Q: This site on an RloB family protein from Saccharopolyspora mixes exposed backbone, charged side chains and hydrophobic patches. How can a minibinder satisfy all three?

Target: MNRKADRKRTTRENSRRRRNPRFDSLPLLLVACGADRTEKQYLAALHSRYARKAARVDFLTDGVDPLTLVRKTARMTELHPRDFDEVWCVVDVDEFDLDSALRLARQHGINVVVSNRCFEYWLILHFENCESAFPTAADVERRLRRHVPHYDKTNVRFCDFEHGVGNAVERAKRRCAFGEEHRHNPSSGMWRLVEAVLPDDRAR

Starting binder: SEVVPLDLDLEDGSSYRAEPDRENTVRVTLRSPDHIVVRWFKAAPDFPAEDAIDEAIRRVDEEEERYRRR

Computed backbone of the complex, before any changes:
Amino acid sequence: MNRKADRKRTTRENSRRRRNPRFDSLPLLLVACGADRTEKQYLAALHSRYARKAARVDFLTDGVDPLTLVRKTARMTELHPRDFDEVWCVVDVDEFDLDSALRLARQHGINVVVSNRCFEYWLILHFENCESAFPTAADVERRLRRHVPHYDKTNVRFCDFEHGVGNAVERAKRRCAFGEEHRHNPSSGMWRLVEAVLPDDRAR
Amino acid sequence: SEVVPLDLDLEDGSSYRAEPDRENTVRVTLRSPDHIVVRWFKAAPDFPAEDAIDEAIRRVDEEEERYRRR
């Protein structure tokens, strides 16, 4: 009983102290992205050109299921508990593992971005409002090609979409509450991530 | 005497760009094959501007090294 609780500090508490008040970093987001090349190319271009909020965007090179992605992301935050102010995972829809991934993410305070049926729905929203349910991902891709005939999911050109980012955000918000996208065909949570990394003055 | 953006290319295919941004801030972009980092650092008004560019890159590189060890 001889230890005083207030005399001990965790490494985490000590890490909160500013080390050099004359040079300090701004808050940082962690964004872990699944293996889909389409999402990676879009996010890389958006982040590098327009982000005004600090973020680390991890592109996993292995095809990982949503649960594995969330597990890896949670471990990163546990190993570096003071590094990230917000944590995000961007996943493809995977019916087998999605419920488990969402539950684990909730336990760790990780935001999961889901696009139903696929990321190409988010891309459609750059051109039009679209509320019709799609039976398959192929139907979504076919609809997208009405706007982008040269669309190649292995070589996404951000310039094809750049003009419509603001519209896509507003259109996606109308579909469902963030976190409910797995229940609403079609929907995408990408709007919330875009708002988190772009400043409010992006409206112009 | 003027603060100039710094571009560094690394042997592993990564690149840094550090540049002055808004009032007393430095923006650092790291592009790597498996991740992209954009960070901002705020310097006190009396912090030497040229040192701020170098210090910003050093801090991002130090963070990256920590993540590699895990």

A: The starting design pairs its fourth strand with target backbone, while a loop and helix cover neighbouring side chains. All structures and binding effects here are computed predictions, not measurements. Each mutant is built on and compared with the reference, the best design so far. Substitutions always refer to the binder.

Q: Is F41L+R59P likely to strengthen binding?

A: No, it probably weakens it greatly, leaving no reliable pose. In the reference, strand residue F41 and helix residue R59 both rest on target F23, and R59 hydrogen-bonds to its backbone. Leucine offers less surface, and proline may distort the helix.

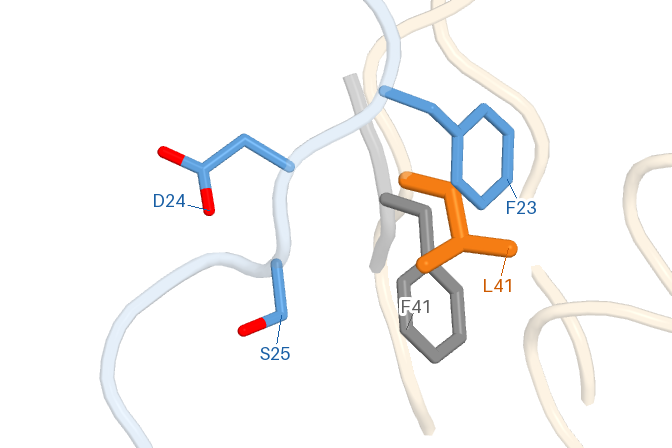
F41L near target F23 and S25, with the old side chain gray, the new one orange and target residues blue. Dashes in these pictures mark polar contacts in a single prediction; the text goes by what most predictions agree on, which may be fewer bonds.

Q: Explain what R39M+K42S does to binding.

A: It is predicted to impair binding severely, with no dependable placement. On the fourth strand, R39 hydrogen-bonds to target S25 and the L26 backbone, which methionine's side chain cannot do. K42 binds target D24 through backbone, which serine could retain.

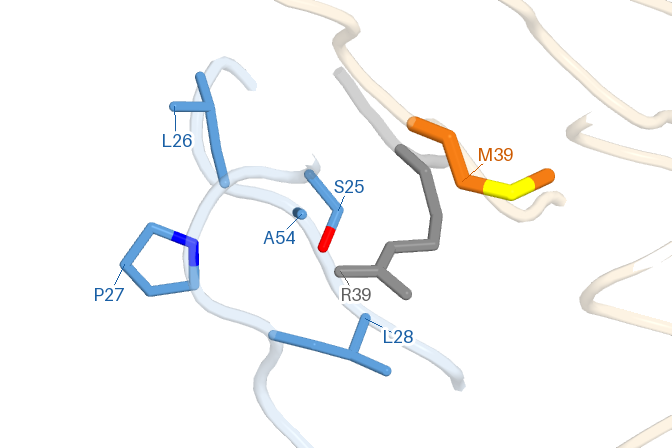
R39M beside target S25, L26 and L28.

Q: How would you characterise the impact of H35D+R39I on the bound state?

A: The modelled complex is strongly destabilised and its geometry uncertain. Strand residue H35 touches target R56 and D58, so aspartate may be repelled by D58. Isoleucine also gives up R39's side-chain hydrogen bonding.

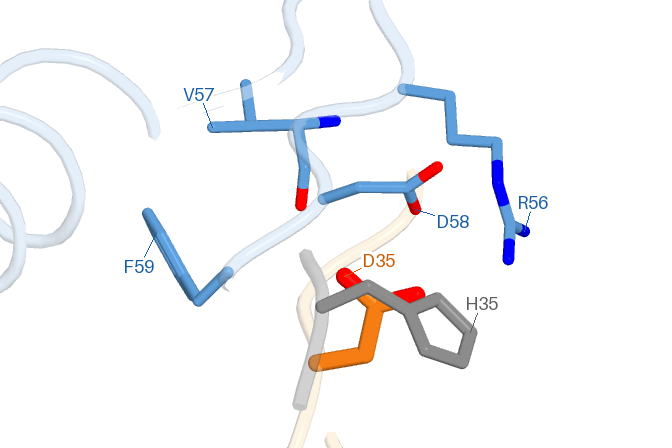
H35D near target R56 and D58.

Q: Should F47Q+E55D tighten binding?

A: No, much weaker binding is expected, without a clear pose. Loop residue F47 and helix residue E55 both lie against target F23. Removing a ring and shortening a side chain plausibly uncovers it.

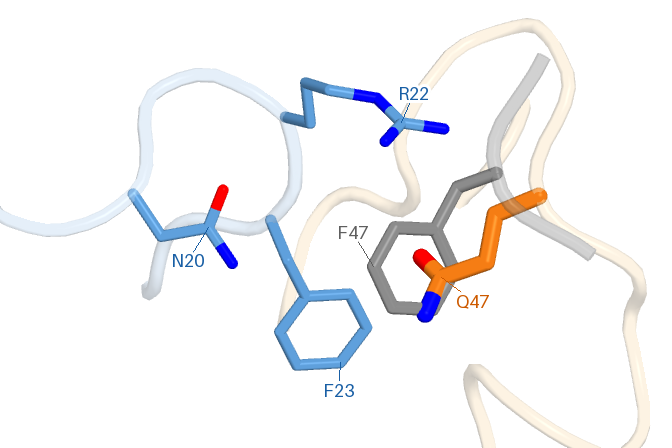
F47Q beside target R22 and F23.

Q: What does R27H+A56I do?

A: It sharply impairs predicted binding, and no convincing arrangement emerges. From the third strand, R27 hydrogen-bonds to the backbone of target S48, perhaps beyond histidine's reach. Helix residue A56 only grazes target F23, but isoleucine might crowd it.

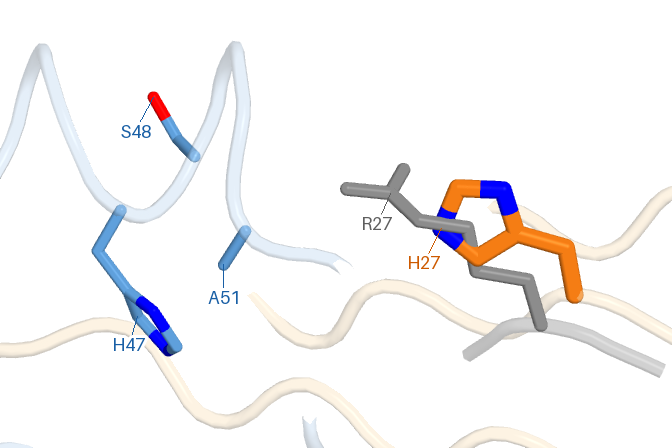
R27H near target H47 and S48.

Q: How does R59L+E64R affect the bound state?

A: It is greatly destabilised in the prediction, with no trustworthy pose. On the helix, leucine cannot supply R59's hydrogen bond to target F23. E64 forms a salt bridge with target R56, so reversing its charge probably introduces repulsion.

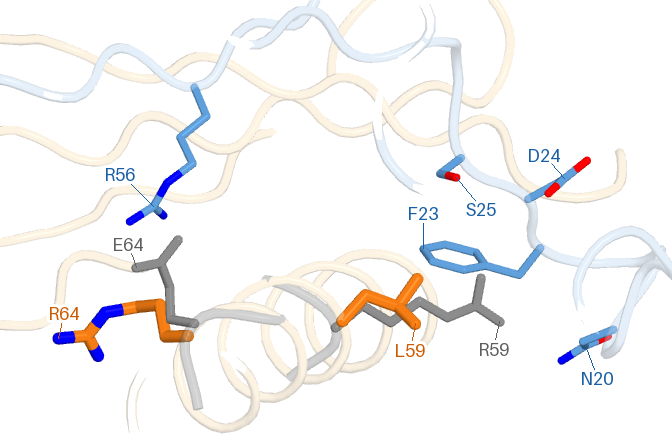
R59L+E64R with target F23 and R56.

Q: Is R22N+A43G likely to help binding?

A: No, it probably weakens it drastically, leaving the pose unresolved. Binder R22, on the second strand, sits near positive target R52, so neutralising it looks harmless. Glycine, however, removes A43's packing on target F23 and may loosen the loop.

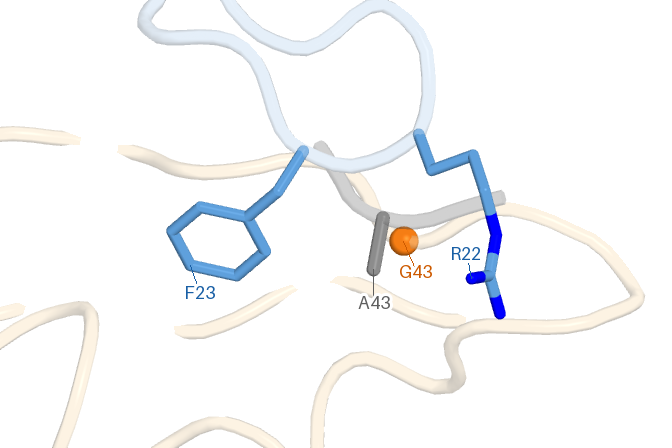
A43G beside target R22 and F23.

Q: Explain the effect of F41S+A44I.

A: Predicted binding suffers badly, and the binder has no reliable position. Serine cannot reproduce F41's cover of target F23. Loop residue A44 pairs with the backbone of target R22, where a branched side chain may fit poorly.

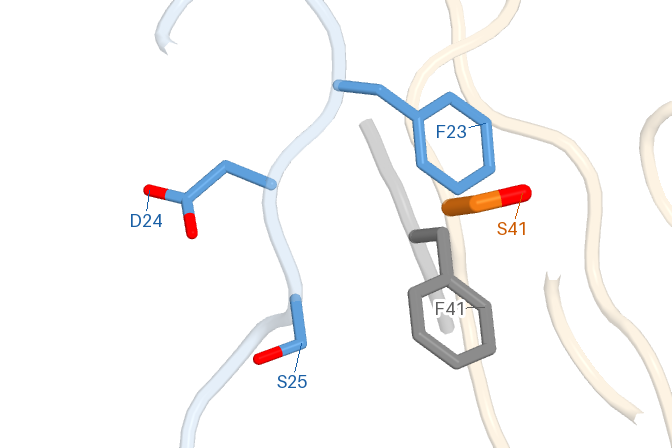
F41S near target F23 and S25.

Q: What happens to the bound state with V37P+V38R?

A: It is heavily destabilised in the model, with no settled geometry. V37 touches target R56, while V38 touches target H47 and pairs with target A55. Proline probably disrupts this strand, and arginine may be too bulky.

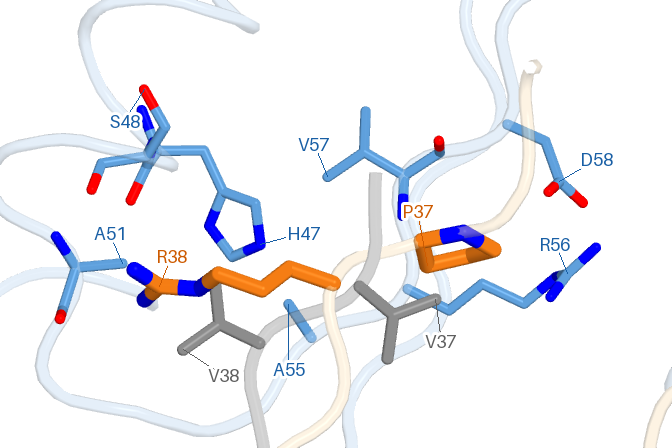
V37P+V38R with target H47, A55 and R56.

Q: Is D34R+R39M likely to strengthen binding?

A: No, a large loss is predicted, with no credible pose. Loop residue D34 binds target F59 through backbone, which arginine could preserve. Every mutant replacing R39 has fared badly, suggesting its polar tip matters, though none isolates it.

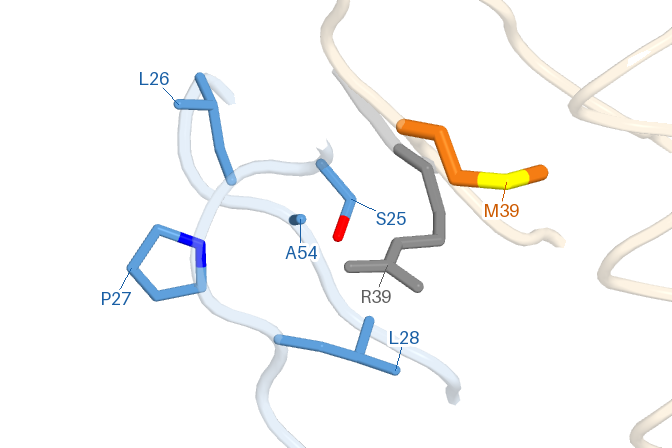
R39M near target S25, L26 and L28.

Q: What does V37T+A43I do to binding?

A: It impairs predicted binding. The pose shifts, and the more polar T37 only brushes target R56, where valine packed. I43 still touches target F23, while binder W40 trades target R52 for H47. Looser strand packing may be responsible.

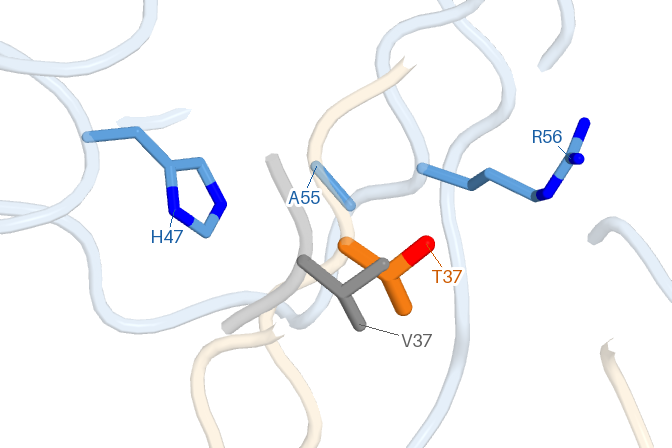
V37T beside target A55 and R56.

Q: How would you characterise the impact of F47Y+R70Q?

A: The bound state is predicted to be stabilised, and this mutant becomes the reference. Y47 keeps a ring on target F23 and exchanges target R22 for N20. At the binder's C-terminus, Q70 retains target H80 and adds L79. These contacts may outweigh the hydrogen bonds lost from binder H35 and D46, but neither substitution can take sole credit.

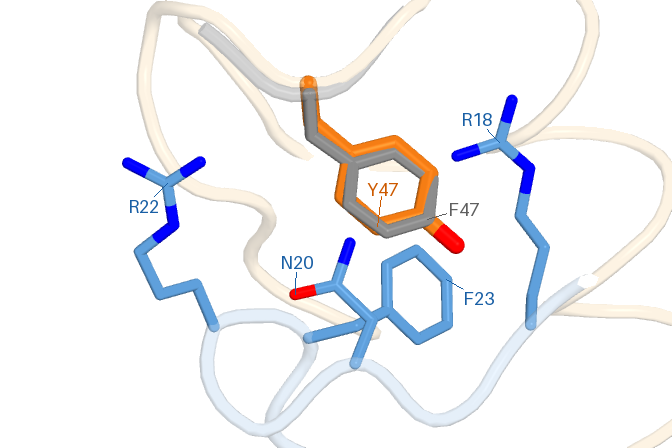
F47Y with target N20, R22 and F23.

Q: Would D51E+D54N strengthen binding?

A: No, it probably weakens it. Helix residue D51 forms a salt bridge with target R18, whereas E51 holds no steady contact, suggesting that length matters as well as charge. Position 54 makes no lasting contact either way.

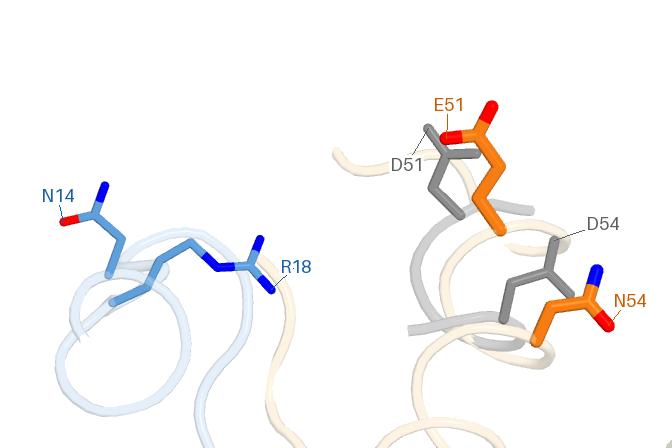
D51E+D54N near target N14 and R18.

Q: Explain what W40E+Y47M does.

A: It is expected to impair binding severely, leaving no dependable pose. Strand residue W40 lies against target L26 and the stretch from A51 to A54, a broad surface that glutamate is unlikely to cover. Methionine also removes the ring facing target N20 and F23.

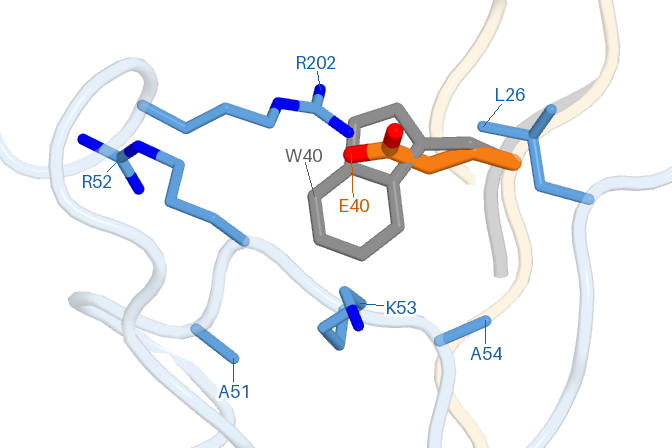
W40E among target L26, A51, R52, K53 and A54.

Q: How does the bound state respond to R27K+Q70Y?

A: It is strongly destabilised in the prediction, and the pose moves. K27 merely skims target S48, losing arginine's hydrogen bond, and Y70 abandons target L79 and H80. Binder H35 regains its bond to target R56 and Y47 reaches target R22, apparently without compensating.

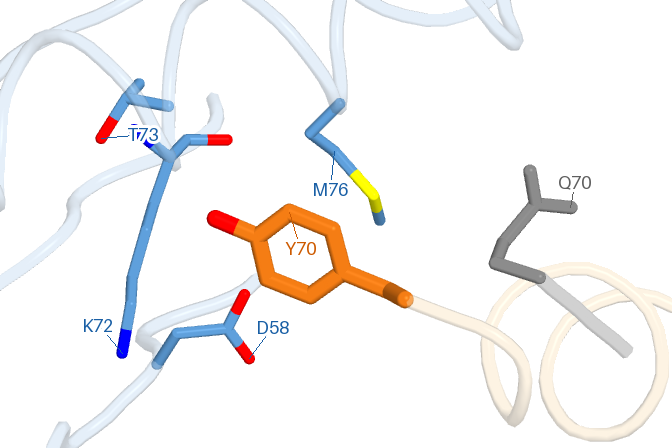
Q70Y with target K72, T73 and M76.

Q: Is D34R+K42R likely to strengthen binding?

A: Yes, likely, and it becomes the reference. R34 keeps the backbone bond to target F59 and adds packing on T61. R42 meets target D24 through packing and a salt bridge, replacing a backbone bond. As the pose shifts, binder R27 gains the backbone of target H47, while R39 releases target L26 and Y47 leaves target F23. Since D34R is tolerated here, R39M looks the likelier cause of their earlier joint loss.

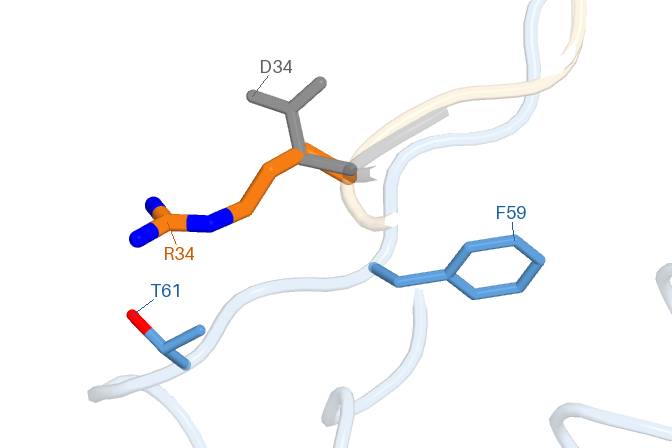
D34R beside target F59 and T61.

Q: Which design is best overall?

A: The one carrying D34R+K42R+F47Y+R70Q, with a confidently modelled interface and far better predicted binding than the start.

Final binder: SEVVPLDLDLEDGSSYRAEPDRENTVRVTLRSPRHIVVRWFRAAPDYPAEDAIDEAIRRVDEEEERYRRQ

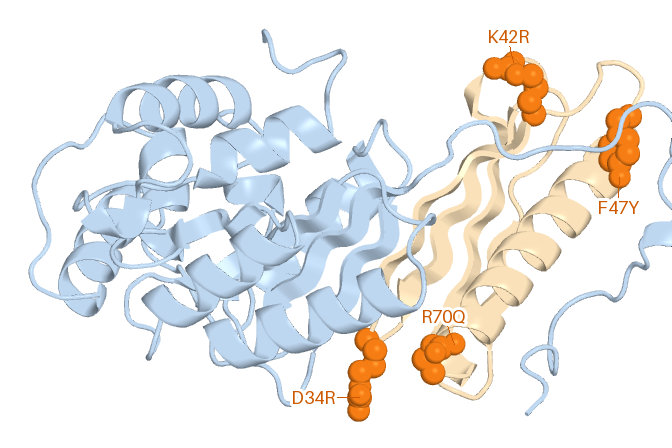
The final complex, with the target pale blue, the binder pale orange and changed side chains as orange spheres.

Q: What does this target want from a binder?

A: With substitutions only tested in pairs, the preferences are inferences. The predictions favor an intact strand pairing with target A55, V57 and F59, with hydrophobic binder I36, V37 and V38 along it and W40 covering target A51 to A54. They favor binder F41 and R59 on target F23, and an aromatic residue at binder position 47.

Among polar contacts, they favor binder arginines at 27 and 39 for backbone hydrogen bonds, at 34 beside target T61, and at 42 opposite target D24. Binder E64 complements target R56, while R66, Y67 and Q70 engage the patch around target H80 and D83.

They disfavor prolines within the strand or helix, smaller replacements for the aromatics, and like charges facing each other. Even conservative swaps deserve caution where a polar contact depends on reach.